Side-chain swaps in a minibinder against ribosomal protein uL10

The target is bacterial uL10, a protein of the large ribosomal subunit. The site is a largely helical, hydrophobic surface, against which the 64-residue binder lays two helices. All structures and binding effects described here are computed predictions, not measurements.

Target sequence: MPTPEKARQIEEISDILRTASVAILTDYRGLNVAELTAFRRRLQEHQANLRVVKNTLTRIAAERTGNQVITPLLEGPTALVYTTADPVTAAKLAVEFARQSRILTIKGALLGGQLLAVADVEALATLPPREELLAKVVGGLQAPLYGLVSVLSGPIRGLLYVLQARVRQLEGEGAAEAA

Starting binder sequence: SREAMKREVRRIAREQYRKNRQAEKEIEEIEKQGKKGRLIAMVFRVRLKQKMEKFEAMVELLLS

This is the structural model for those sequences.
């Protein structure tokens, strides 16, 4: 039975697996504190983070979030490189650090509920950060992806206008009552 | 009125879901471009899911 501290860690890892756009599983054995600190700072500059995790707790978190596919990768020491922002940027930073340090190794990743092998993480790291340029390169498309641009640019702008209008209406009603 | 606001929210939601279906079709075309296209499609699906989750949460709030 998990202690309160272990239960808290399981929930934190579960939140990471549930919300991250990508979680990259790495083996950090052999890195010193200075190297890990530098890597963490580099990641944080790009809206990413590094978390050393216990495999036993991470297996539980994976089960709770429907991400059991990562369980085979939970062998040996594990640190998560994760982000809720751009998964391509996180992959670039992890691959670059692994290459420069020659110590950090990438075990694989979880991207949108799907397991990526090491080769897939390396391929992800080669993509430009802007997906519209990638689609042009891959498919030879003659025009931008209008549907994707529309949804990704501002899917909530209309609702924000409605919300703002409702707030002004309620403020007007409140002012009249106070007077 | 509250009813008028809810009607407008539902109209906006229907329009946004139509745009989302178009985006999904575009992702399918990208996915057909082999392994690189499949990986790009996965990235777009993650971003689309995140945007639509935020949109749906706001719709639910406004219709409550």

Every swap is in the binder. Each mutant is built on and compared with the baseline, the best design up to that point, which is initially the starting binder.

The first mutant combines Q to V at position 16, K to Y at 19, V to F at 43 and K to F at 51. Originally, Q16 touches target P155, K19 grazes target S150 and V151, V43 meets target E131, and K51 hydrogen-bonds to the target's L152 backbone. Provided these swaps are present, the binder's predicted hold loosens sharply. No reliable bound arrangement emerges, and no single swap can be blamed.

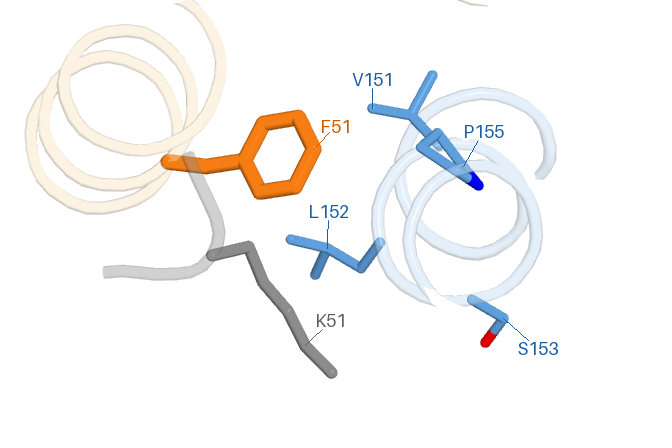
K to F at position 51 near target V151, L152 and P155, with the old side chain gray, the new one orange and target residues blue. Here and below, any dashes link polar atoms that lie close in one sampled model; only those that persist from model to model count as bonds in the text.

Next, K to M at position 51 replaces the lysine alone, which also rests against target L152 and P155. If this swap is made, binding is likely to be comparable. Methionine keeps the P155 contact without the hydrogen bond, suggesting that the bond contributes little. The baseline keeps lysine.

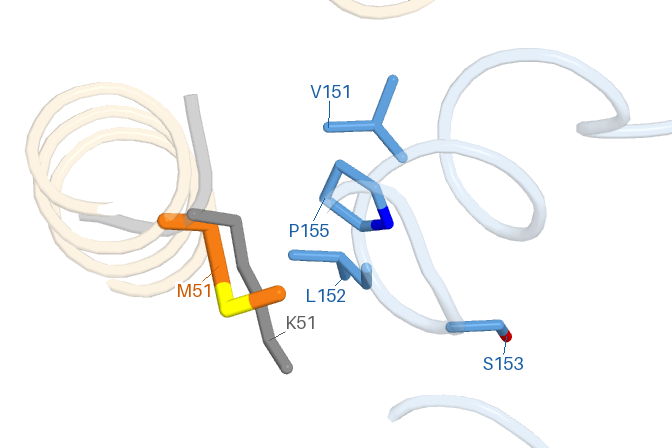
K to M at position 51 near target V151, L152 and P155.

Another mutant carries I to L at position 12, E to I at 26, L to K at 39 and L to H at 62. Binder I12 and L62 flank target L159, E26 hydrogen-bonds to the target backbone at G147 and L148, and L39 sits among target L116, A123, L124 and L127. Predicted binding after these swaps: greatly reduced, with no dependable placement. Isoleucine cannot form glutamate's hydrogen bonds, and lysine brings charge to a nonpolar patch; either may matter.

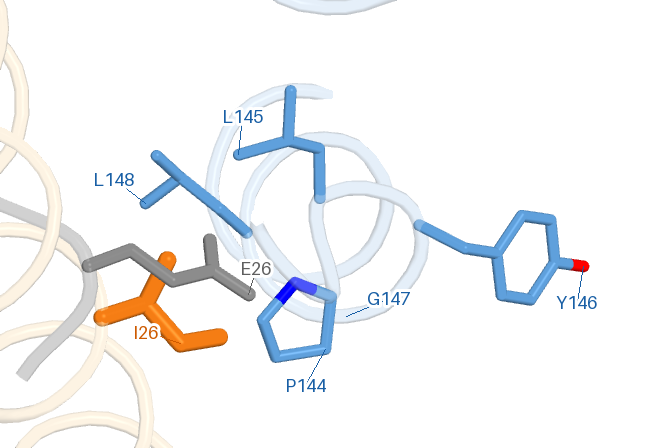
E to I at position 26 beside target P144 through L148.

The swaps I to E at position 30, L to E at 39 and I to V at 40 alter residues lying against target L145, the L116 patch, and L127, L134 and V138, respectively. With these applied, predicted binding is much reduced, and the complex is poorly defined. Carboxylates are costly to bury against hydrophobic side chains, which is a plausible cause.

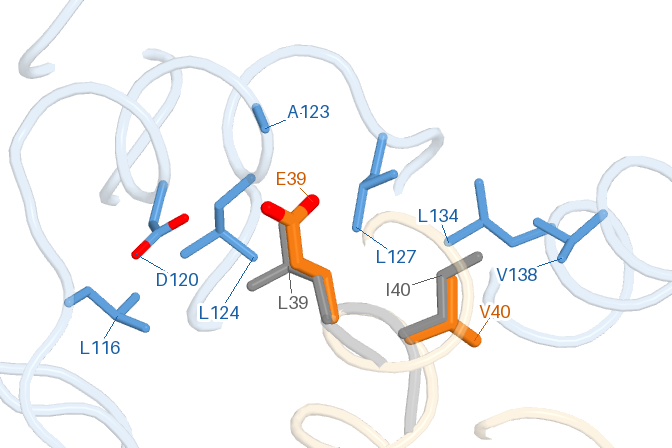
L to E at position 39 and I to V at 40, overlaid on the earlier pose near target L116, L124, L127 and L134.

The swap F to R at position 44 replaces a ring touching target E131, L148 and L152. If it is introduced, binding is predicted to improve. Arginine makes no lasting target contact, but the binder shifts: its V46 reaches target P87 and its R47 bonds to the target's P128 backbone, while its A23 leaves target L148. The gain may come from this repositioning. This mutant becomes the baseline.

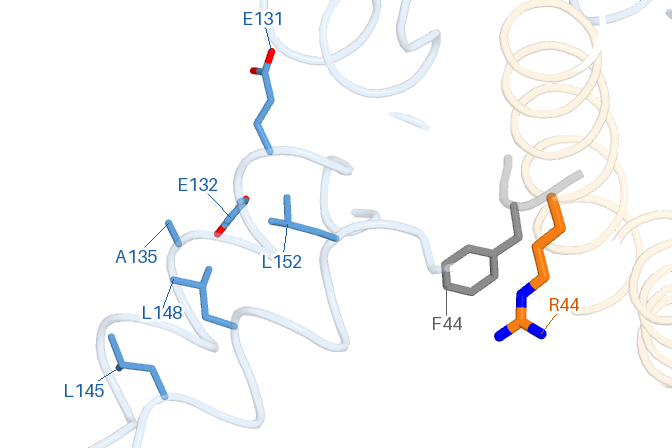
F to R at position 44 near target E131, L148 and L152.

The following mutant has E to S at position 8, V to T at 46 and V to I at 59. Binder E8 only brushes target V162, V46 nestles against target S21, P87 and L111, and V59 touches target L159. Should these swaps be made, modelled recognition deteriorates severely, leaving no credible pose. Threonine's hydroxyl may suit the valine's mostly nonpolar surroundings poorly, though its effect is not isolated.

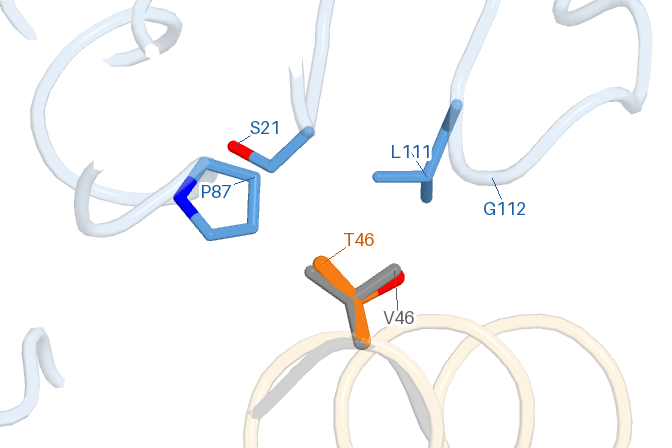
V to T at position 46, overlaid on the earlier pose near target S21, P87 and L111.

On its own, V to G at position 46 removes the side chain from that same niche. Provided glycine is present, the predicted hold loosens drastically, and the binder finds no convincing placement. Lost packing and glycine's tendency to destabilize helices could both contribute.

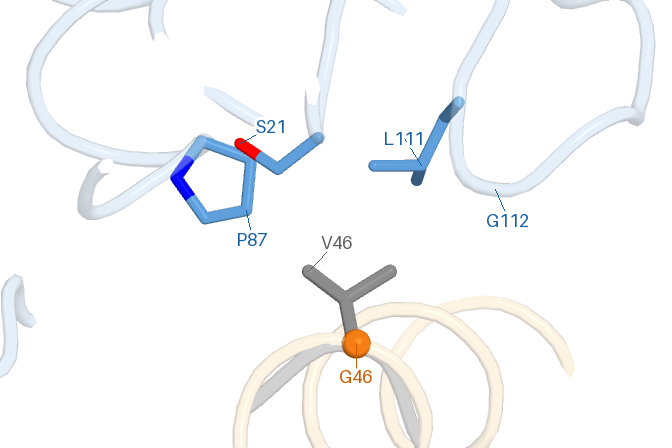
V to G at position 46, overlaid on the earlier pose near target S21, P87 and L111.

The swap K to E at position 35 reverses the charge of a residue with no persistent target contact. If it is made, binding is likely to be far poorer, with no well-defined complex. Direct contacts do not explain this, although repulsion from nearby target D120 is conceivable.

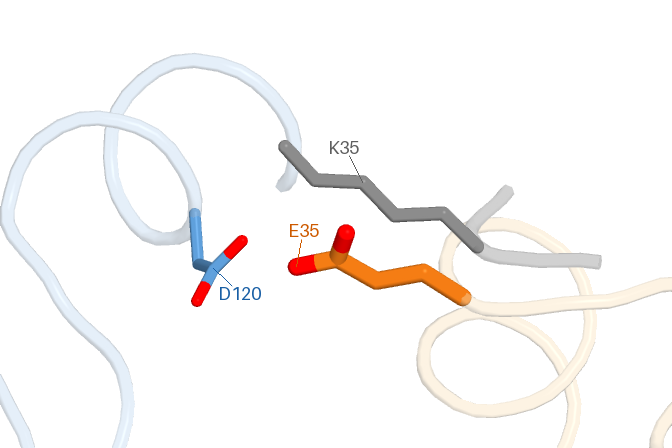
K to E at position 35, overlaid on the earlier pose near target D120.

With R to Y at position 47, the outgoing arginine forms a salt bridge with target D86 and bonds to the P128 backbone, but lies near the like-charged target R130. Predicted binding after the swap: essentially unchanged. Tyrosine hydrogen-bonds to target D86 and packs against P87, R130, L133 and L134. The binder shifts and gives up contacts with target G158, L159 and V162, perhaps cancelling any gain. The baseline keeps arginine.

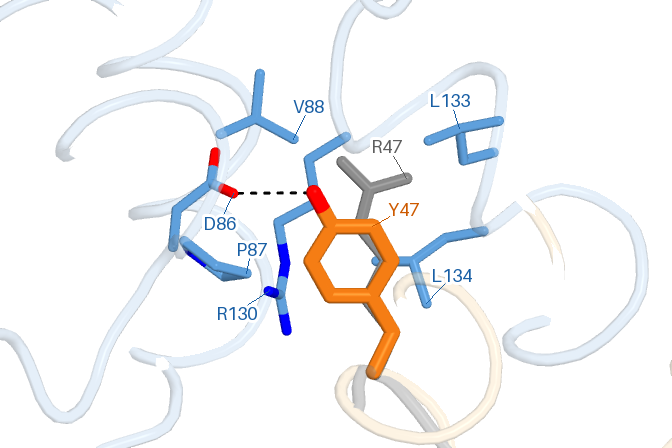
R to Y at position 47 near target D86, P87 and R130, with the old binder overlaid on the new pose.

The next mutant joins R to Y at position 47 with R to F at 44 and S to Q at 64. Binder R47 pairs with target D86, while R44 and S64 have no stable target partners. With these applied, predicted binding is enhanced. The pose shifts again, and F44 now lies among target L133, L134, V137, L148 and L152, while Y47 bonds to target D86 and Q64 stays free. Phenylalanine's value thus appears to depend on the pose and its neighbors, though the swaps cannot be credited separately. All are carried into the new baseline.

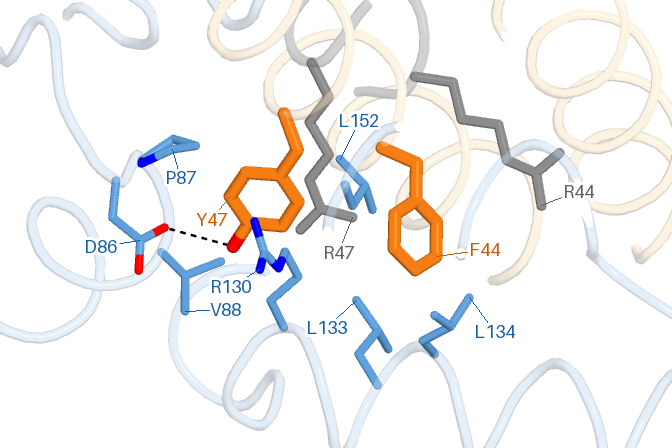
R to Y at position 47 and R to F at 44 near target D86, R130, L133, L134 and L152.

A further mutant has Q to N at position 16, L to S at 39, F to L at 44 and V to A at 59. Binder Q16 skims target V151, L39 contacts target L116, A123 and L124, F44 fills its hydrophobic pocket, and V59 meets target L159. If these are introduced, binding is expected to weaken greatly. N16 reaches target P155, but L44 retains only target L148, and S39 and A59 scarcely reach the target. The smaller side chains probably leave the interface underfilled.

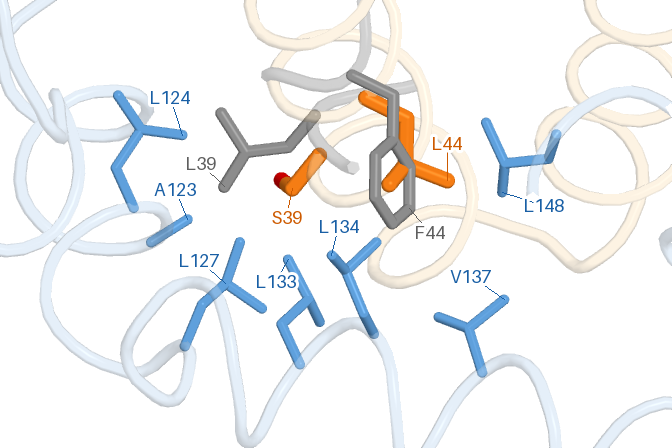
F to L at position 44 and L to S at 39 near target A123, L124, L134 and L148.

Next come M to R at position 5, Y to N at 17, N to F at 20 and K to E at 51. Binder M5 lies against target V162 and R166, Y17 has no regular partner, N20 grazes target V151, and K51 rests on it. Should these swaps be made, predicted recognition improves. E51 forms a salt bridge with target R130 and F20 packs against target V151, both plausible contributors. R5 keeps methionine's contacts despite the like charge of R166, and N17 stays free. The whole set enters the baseline.

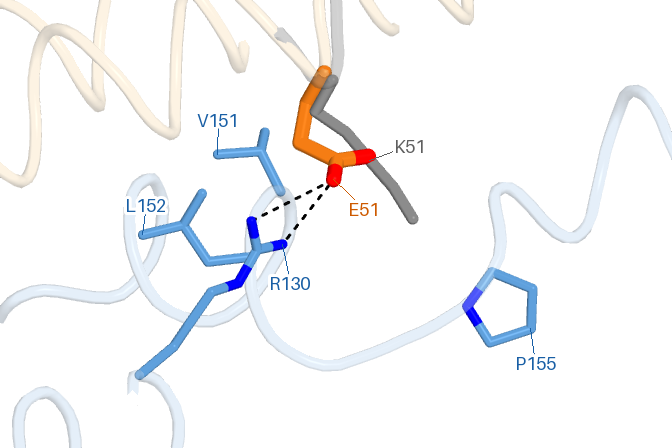
K to E at position 51 near target R130, V151 and L152.

Another mutant combines Q to V at position 22, A to Y at 23, Q to L at 33 and F to M at 44. Binder Q22 and A23 touch target G147, Q33 touches target L141, and F44 occupies its pocket. Provided these are present, the predicted hold loosens. Y23 adds target V151, but V22 loses contact and M44 misses target L133 and V137. Binder F20 also leaves V151, and E26 loses its bonds to the target backbone at Y146 and G147. A bulky tyrosine may displace these neighbors.

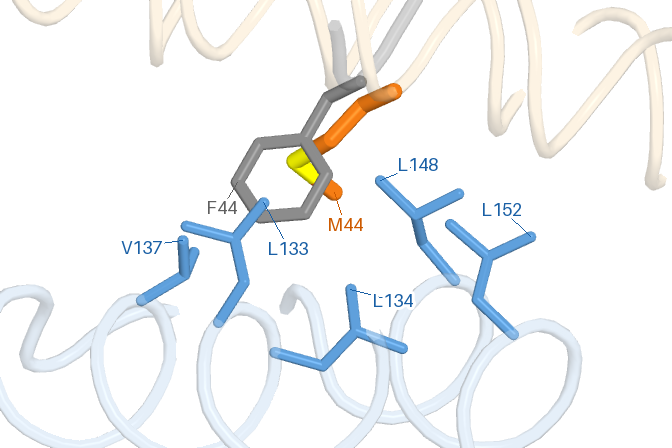
F to M at position 44 near target L133, L134, V137, L148 and L152.

The swap F to E at position 55 replaces a ring resting on target I156 and L159. If it is made, binding is likely to be comparable. Glutamate still touches I156, and binder V59 takes up contact with L159, which may compensate. The baseline keeps phenylalanine.

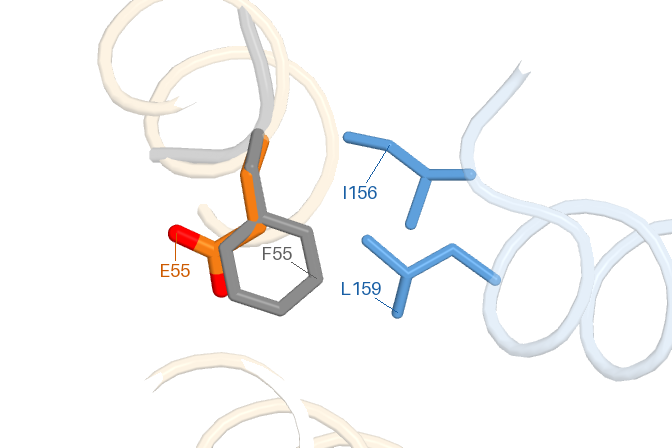
F to E at position 55 near target I156 and L159.

The following mutant carries V to A at position 9, E to Q at 29, I to M at 30 and L to P at 62. Binder V9 and L62 lightly touch target L159, E29 has no steady partner, and I30 packs against target V137. Predicted binding after these swaps: reduced. M30 only grazes V137 and L148, and the other new residues make no lasting contact. Looser packing or proline's disruption of the helix may be responsible.

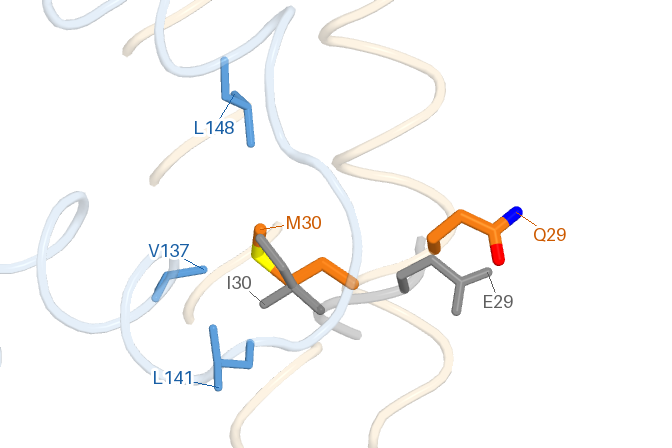
I to M at position 30 and E to Q at 29 near target V137, L141 and L148.

Taken alone, Q to L at position 33 alters a residue lying against target L141. With it applied, predicted binding is maintained. Leucine keeps the same partner, so extra hydrophobicity seems to offer little here, and the earlier loss involving this swap probably arose from its companions. The baseline keeps glutamine.

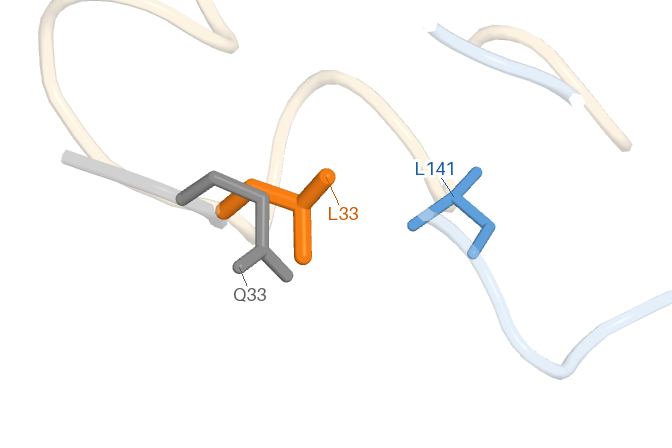
Q to L at position 33 beside target L141.

The swaps V to S at position 9, I to V at 30 and L to G at 39 affect a light contact with target L159 and V162, packing on V137, and the L116 patch, respectively. If they are introduced, binding is predicted to weaken greatly. V30 still reaches V137, whereas S9 and G39 make no sustained contact. Emptying the patch is a likely cause, though not an isolated one.

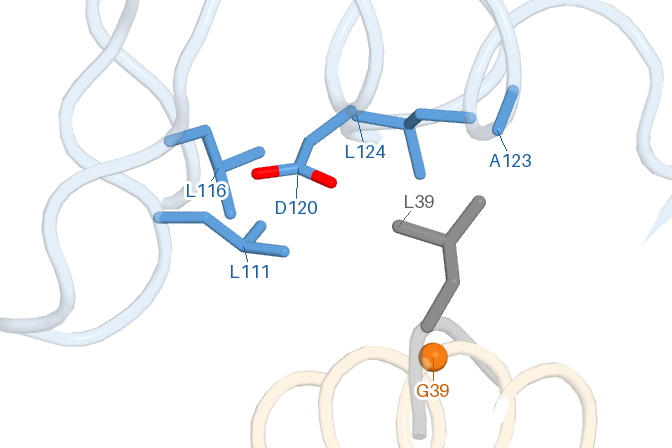
L to G at position 39 near target L116, A123 and L124.

The best design is the baseline carrying R5, N17, F20, Y47, E51 and Q64, with the original F44 restored. It has a confidently modelled interface and is predicted to bind far better than the starting binder.

Final binder sequence: SREARKREVRRIAREQNRKFRQAEKEIEEIEKQGKKGRLIAMVFRVYLKQEMEKFEAMVELLLQ

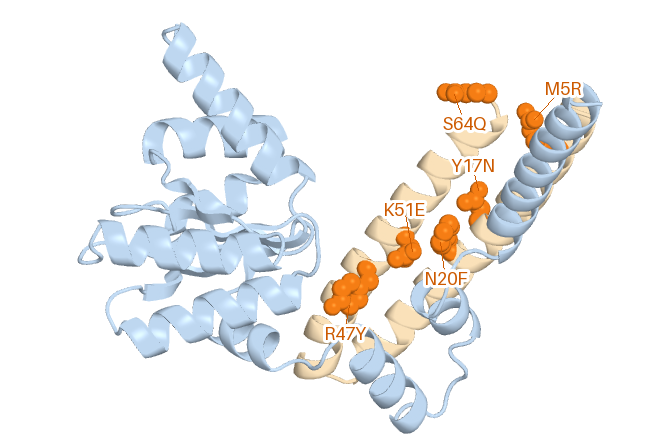
The final complex, with the target pale blue, the binder pale orange and side chains that differ from the start as orange spheres.

The predictions favor a hydrophobic core on the binder's second helix: leucine at 39 against target L116, A123 and L124, valine at 46 against target S21, P87 and L111, and, in the final pose, phenylalanine at 44 in the leucine-rich pocket around target L134 and L152. Beside it, they favor polar partners, with Y47 bonding to target D86 and E51 pairing with target R130. On the first helix, the preferred design has E26 bonding to the target backbone from Y146 to L148, F20 covering target V151 and I30 meeting target V137. Positions 33 and 55 tolerate the single swaps tried.

The clearest things to avoid are glycine at 46 and glutamate at 35. Charged or very small residues at 39, smaller or more flexible ones at 44 in the final pose, and proline at 62 also accompany poorer predictions, although only in mutants carrying several swaps.